Edits to a minibinder against Death on curing protein

A tryptophan, the only one in the Death on curing protein of Polynucleobacter, lies on a helix among aliphatic side chains and lysines. An 89-residue minibinder covers this site with its first and third helices. Nothing here has been assayed: all structures and effects on binding are computed.

Target: MHFHLLDESDLVEIHDSVIGSHELQGLAVDKSLSGVLARLQNRINYGLMNDVFQYAACAGIFIAKAHCFNDANKRTAAAVVHLILLTHNYSPNFDNNDLGKWIVLVVNDALDEGQFAEFLRQTC

Starting binder: MSEERRKLNVSEKIKLAEEVLDMLFSLSGMDFDDENLKEEDFEKMIEENKEEIEKMLDEMIEVGEITEDEKEEILKFTIKVYKAYKKSQ

This is the structural model for those sequences.
């Protein structure tokens, strides 16, 4: 399985694209993006991802939970999910409000990551 | 077609849970954004309005929109959805 991987500059660019000018910009104090990316790479290296939808779901949840940015962490997570699907040649049929709801529900344990991956799979 | 009662998918369950929440807050007169509303207050709210919520769900079963299994599942899921949305505030 071959995935188009994200790097730190990708996350910063995505975050800049979704944050409003009135919001608190940049990384939170004592936070870095390298940890969340290392955890994502570790999941890939263990072969626990069977398709791009599992990759997208995992990336979105890790970014939302890591809270590396001062503001817009869930919006950044949603945009990352969308970008991963687009860069793997899918045309998702959902909006960011749907992704936001899913991310909130998974982050807070009302739904699980596998259910999120399945939603992404069914809407592409 | 002999398959009259299809189970809801997860997205449909989310929408139904949100409809139950809207009904519950309408019936109780409480405000979802009330900072003093605790989880135990929400559970009490469900118990106090249980007959009305179950009546709505039973009507949905009668017309084939949900199954009996889904009624119990939706009530439990609505509590989880509420808790998740409150944590995100």
């Amino acid at each position: 399985m071959h995935f188009h991987l994200l790097d730190e500059s990708d996350l910063v660019e995505i975050h800049d694209s979704v944050i409003g000018s009135h919001e608190l910009q940049g990384l939170a104090v004592d936070k870095s993006l390298s940890g969340v990316l290392a955890r994502l790479q570790n999941r890939i290296n263990y072969g626990l991802m069977n398709d791009v939808f599992q990759y997208a779901a995992c990336a979105g949840i890790f970014i939302a939970k890591a809270h590396c940015f001062n503001d817009a962490n869930k919006r950044t997570a949603a945009a990352v999910v969308h970008l991963i699907l687009l860069t793997h040649n899918y045309s998702p049929n959902f909006d960011n409000n749907d992704l936001g709801k899913w991310i909130v529900l998974v982050v807070n344990d009302a739904l699980d990551e596998g259910q999120f991956a399945e939603f992404l799979r069914q809407t592409c | 077609m002999s398959e009259e009662r299809r189970k809801l998918n997860v997205s449909e369950k989310i929408k139904l849970a949100e409809e139950v929440l809207d009904m519950l807050f309408s019936l109780s007169g409480m405000d979802f954004d009330d900072e003093n509303l605790k989880e135990e207050d929400f559970e009490k709210m469900i118990e106090e309005n249980k007959e009305e919520i179950e009546k709505m769900l039973d009507e949905m079963i009668e017309v084939g929109e949900i199954t009996e299994d889904e009624k119990e599942e939706i009530l439990k899921f609505t509590i989880k959805v509420y808790k998740a949305y409150k944590k995100s505030q």

Each candidate is made from the parent sequence, meaning the best design so far, and compared with it. Edited positions always belong to the binder.

1. D22E+I53V+S88D replaces Ser88, which rests against target Val104 from helix 3, and two helical residues with no lasting target contact. The modeled edits appear to enhance binding. Asp88 keeps the Val104 contact and adds a salt bridge to target Lys74, although binder Ala84 stops packing against target Asn108. The charge pair is a plausible cause, but it is not tested alone. All three edits are carried forward.

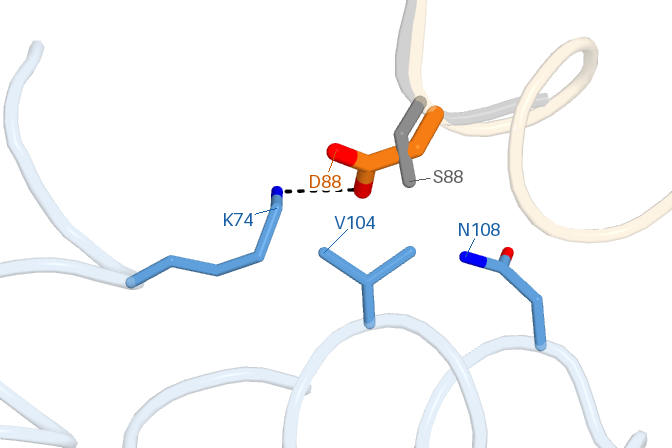
S88D beside target Lys74, Val104 and Asn108, with the old side chain gray, the new one orange and target residues blue. Only one of the repeated predictions is pictured each time, with dashes for its possible hydrogen bonds; the discussion ignores those that don't recur across predictions.

2. N9T+E62P alters two loop residues, neither in steady contact with the target. The pair raises predicted affinity. The new residues make no steady contact either, so the contacts do not explain the gain. Both edits join the parent sequence.

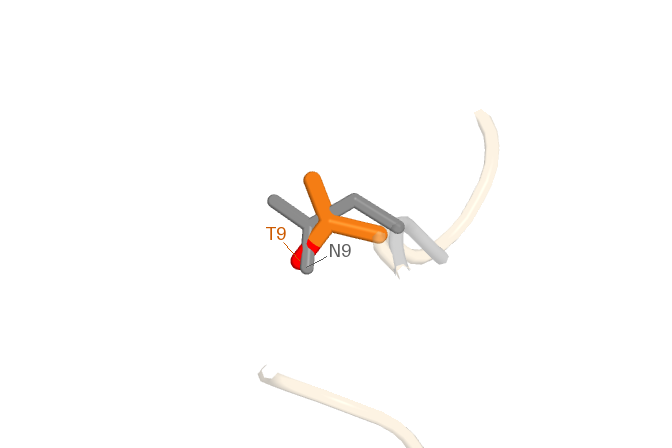
N9T, with no target residue near enough to draw.

3. A84H replaces a helix 3 alanine that lies against target Leu105 and hydrogen-bonds through its backbone to target Asn108. Introducing it is expected to lower binding sharply. The binder can no longer be placed reliably, probably because an imidazole ring does not fit where a methyl group sits. The edit is dropped.

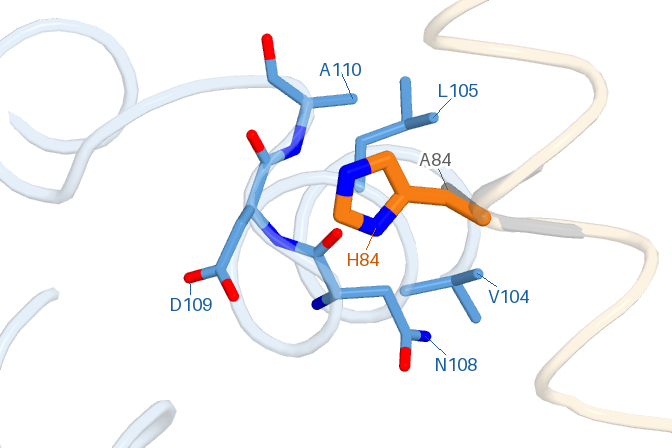
A84H laid onto the parent pose, with target Val104, Leu105, Asn108, Asp109 and Ala110.

4. V10M+A84V changes the same alanine along with Val10, which meets target Trp102 and Leu111 from helix 1. In brief, predicted binding is far worse. No dependable complex emerges. Branched valine may crowd position 84, though the longer methionine could also be responsible. Neither edit is kept.

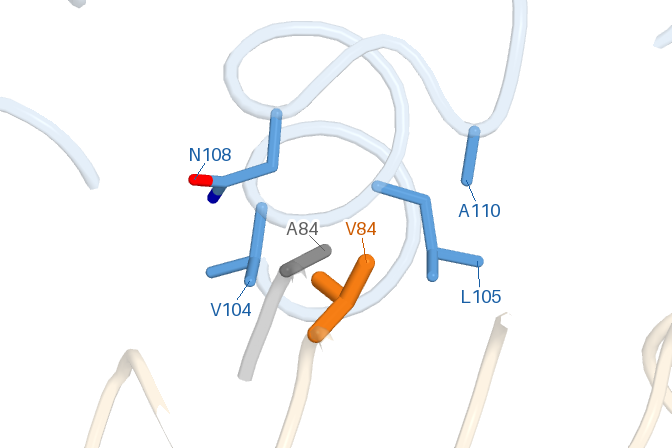
A84V with target Val104, Leu105, Asn108 and Ala110.

5. E18I+Y85N replaces Glu18, salt-bridged from helix 1 to target Lys101, and Tyr85, which covers target Val104 and Leu105 from helix 3. Against the parent sequence, its modeled binding is judged much weaker. Ile18 meets Leu105 instead, and Asn85 only grazes Val104. Binder Val10 loses its packing and Ile14 leaves Leu105, while binder Thr9 and Ser11 hydrogen-bond to target Gln122. Losing both a charge pair and a ring seems to let helix 1 shift. The parent sequence stands.

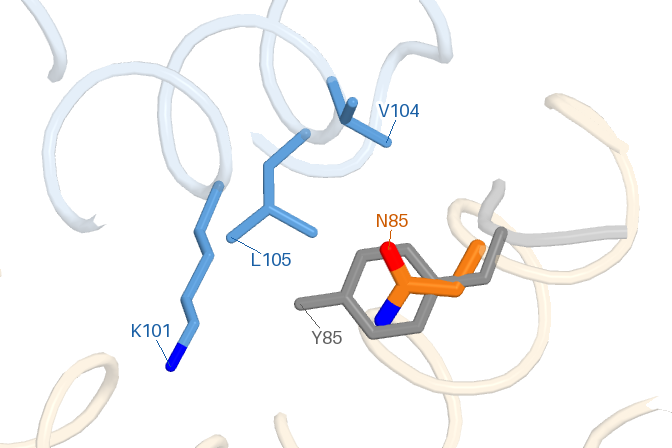
Y85N with target Lys101, Val104 and Leu105.

6. V10E+E18K+D88Y alters the valine on target Trp102 and Leu111 and both lysine-paired acids, of which Asp88 now also hydrogen-bonds to target Asn108. With these installed, the binder is predicted to be far inferior. Its placement is uncertain, and the set is discarded. Likely liabilities are a charge on a nonpolar patch, repulsion from target Lys101 and loss of the bridge to target Lys74.

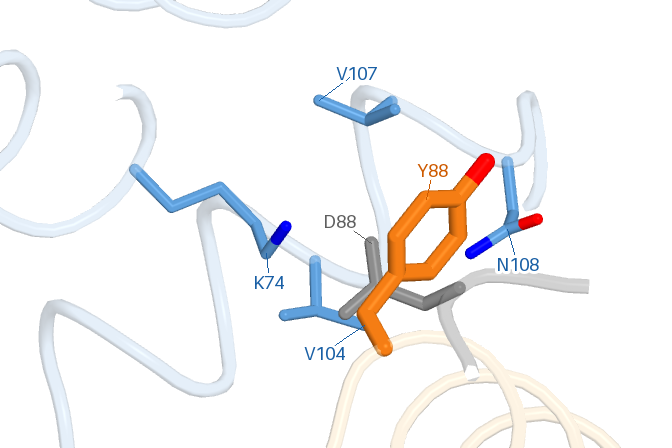
D88Y with target Lys74, Val104, Val107 and Asn108.

7. A84G+D88F replaces the alanine on target Leu105 and the acid paired with target Lys74. As modeled, the combination appears to impair binding severely. No clear binding mode results, and neither edit is retained. Glycine offers no methyl group and tends to loosen helices, while phenylalanine cannot form a salt bridge, so either could account for the loss.

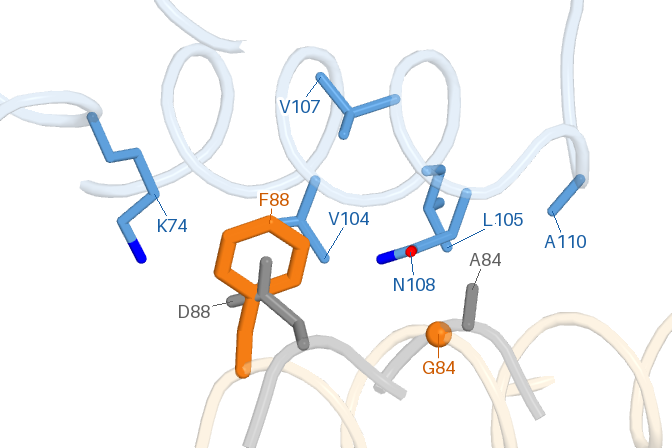
A84G+D88F with target Lys74, Val104, Leu105, Val107, Asn108 and Ala110.

8. E18Q exchanges the carboxylate paired with target Lys101 for an amide. This lowers computed affinity greatly. Gln18 merely brushes the lysine. Because glutamine is nearly the same size as glutamate, the negative charge is probably what matters here. Glu18 stays.

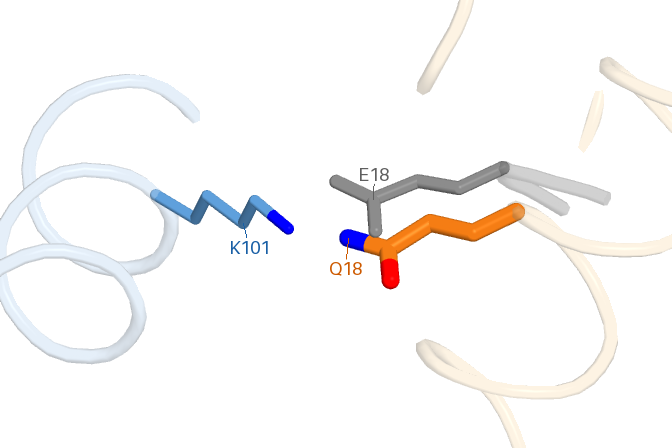
E18Q with target Lys101.

9. V81P+K87R changes two helix 3 residues, Val81 against target Leu105 and Lys87 against target Asn108. Introducing them is predicted to reduce binding steeply. The complex is too uncertain for contacts to be assigned. Proline lacks the amide hydrogen that a helix needs and is the likelier cause, although the edits are not separated. Both are dropped.

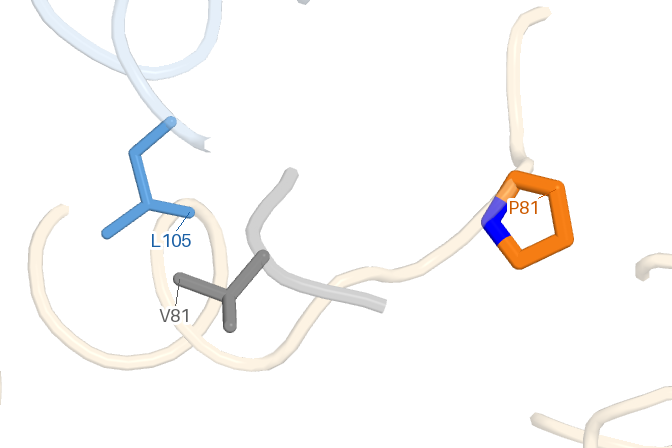
V81P laid onto the parent pose, with target Leu105.

10. F77M replaces the helix 3 ring that sits against Leu111 in a target loop. In a word, the prediction is worse. Met77 only skims target Ala110 and Leu111. Binder Val10 also loses Leu111, and binder Glu18 no longer packs against target Lys101. A flexible chain may brace the interface less well than a rigid ring. Phe77 is retained.

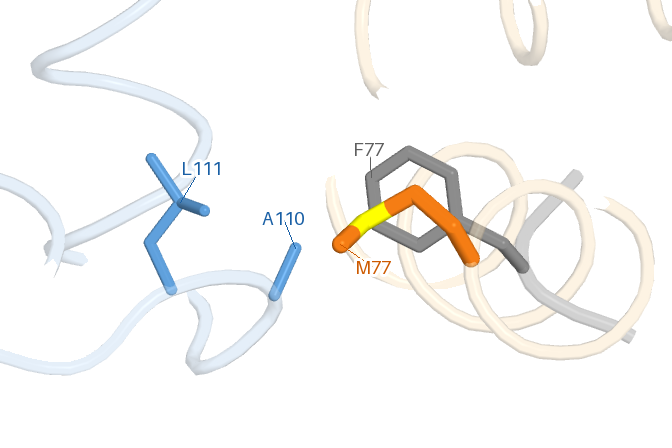
F77M with target Ala110 and Leu111.

11. V10F+E18R+V81Q edits the residues facing target Trp102 and Leu111, Lys101, and Leu105, respectively. Compared with the parent sequence, predicted binding is judged far poorer. No reliable arrangement is found, and the candidate is set aside. Added bulk at 10, reversed charge at 18 and a polar amide against leucine could each contribute.

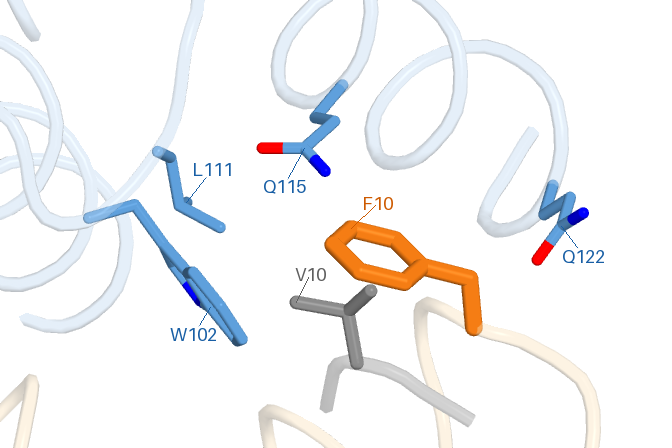
V10F with target Trp102, Leu111, Gln115 and Gln122.

12. E18D shortens by one methylene the acid that lies along target Lys101 and pairs with its charge. With it installed, the design is expected to be a superior binder. Asp18 keeps the salt bridge without the packing, and binder Ile14 now reaches Lys101, although the backbone hydrogen bond from binder Ala84 to target Asn108 is lost. The shorter acid may draw helix 1 closer to the lysine. This becomes the parent sequence.

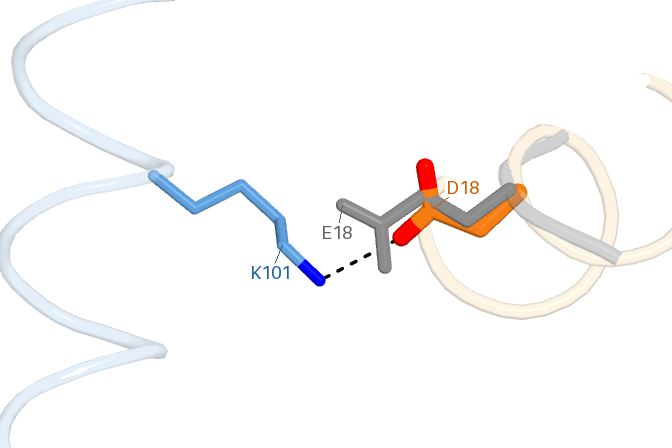
E18D with target Lys101.

13. F77Y+Y85T+K87R alters the helix 3 residues on target Leu111, on Val104 and Leu105, and on Asn108. In the model, the set appears to weaken binding greatly. Tyr77 still meets Leu111, but Thr85 has no stable contact and Arg87 scarcely reaches Asn108. Binder Val10 and Ile14 also shed contacts. Loss of the ring at 85 is a reasonable suspect, though it is not isolated. None is kept.

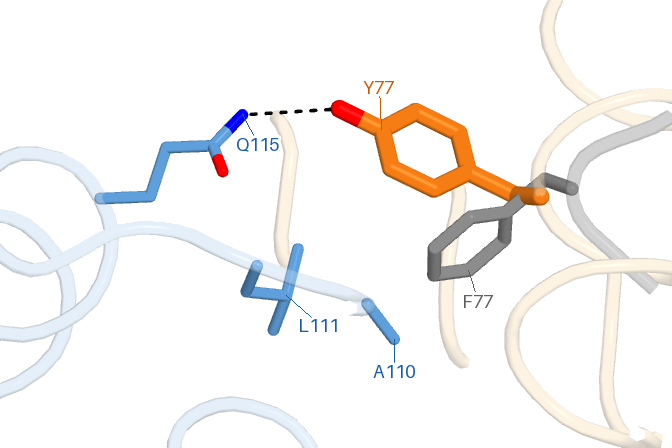
F77Y with target Ala110, Leu111 and Gln115.

14. I14V+I61M trims Ile14, which spans target Lys101, Trp102, Leu105 and Leu111 from helix 1, and changes a loop residue without steady contacts. The edits lower predicted affinity. Val14 holds only Trp102 and Leu105, binder Val10 gains target Gln115, and Met61 stays unengaged. Reduced coverage at 14 is the more apparent explanation, but an effect of Met61 is not excluded. The parent sequence is unchanged.

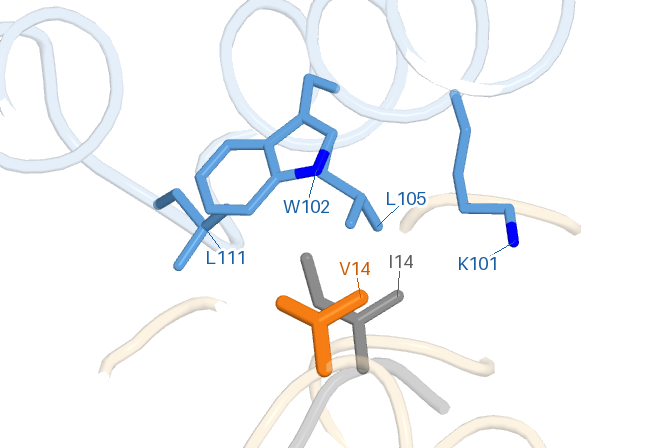
I14V with target Lys101, Trp102, Leu105 and Leu111.

15. F77H puts a smaller, polar ring in place of the phenylalanine on target Leu111. Introducing it is predicted to cut binding heavily. His77 makes no lasting contact, binder Val10 leaves target Trp102 and Leu111, and binder Ile14 leaves target Lys101, while binder Ser11 picks up target Phe119. Together with F77M, this suggests that the position needs both bulk and hydrophobicity. The edit is discarded.

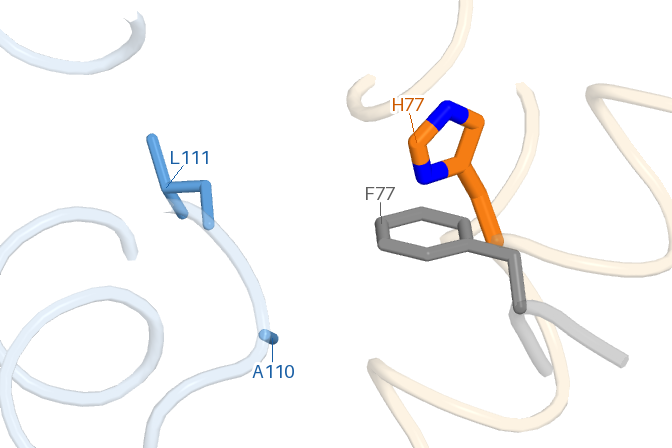
F77H with target Ala110 and Leu111.

16. Y85I+K87Y+D88T changes three residues at the end of helix 3 that together engage target Lys74, Val104, Leu105 and Asn108. In short, computed binding is much worse. The binder has no trustworthy placement, perhaps because the ring at 85 and the charge at 88 disappear together. The edits are not carried forward.

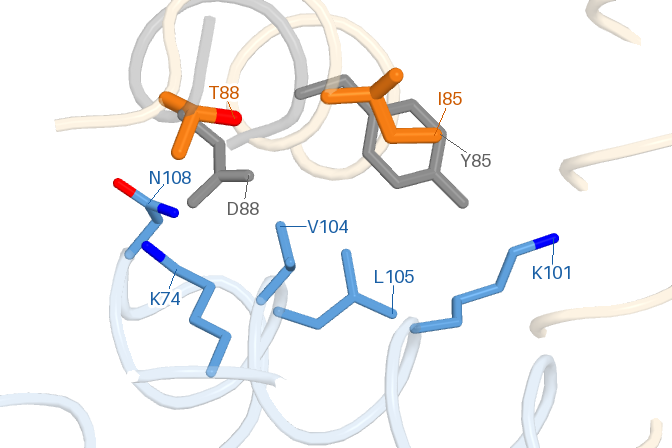
Y85I+D88T with target Lys74, Lys101, Val104, Leu105 and Asn108.

The best design is candidate 12, which carries N9T+E18D+D22E+I53V+E62P+S88D. It has a confidently modeled interface and is predicted to bind far better than the starting binder.

Final binder: MSEERRKLTVSEKIKLADEVLEMLFSLSGMDFDDENLKEEDFEKMIEENKEEVEKMLDEMIPVGEITEDEKEEILKFTIKVYKAYKKDQ

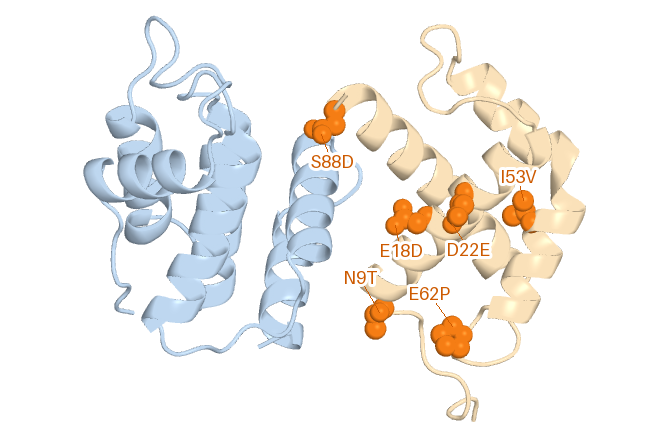
The final complex, with the target pale blue, the binder pale orange and side chains that differ from the start as orange spheres.

For this target, the predictions favor a nonpolar center flanked by two acids. Binder Val10, Ile14, Phe77, Val81 and Tyr85 cover target Trp102, Val104, Leu105 and Leu111, while binder Lys80 and Lys87 rest on target Ala110 and Asn108. Position 18 favors an acid facing target Lys101, with aspartate ahead of glutamate. Position 77 favors phenylalanine over methionine or histidine, and position 84 favors a small alanine over histidine. Support for Asp88 opposite target Lys74, the ring at 85, isoleucine at 14 and valines at 10 and 81 is less direct, since these change only in combinations. The predictions argue against neutralizing or reversing the acids, adding bulk at 84, shrinking the central side chains or making them polar, and placing proline or glycine in helix 3.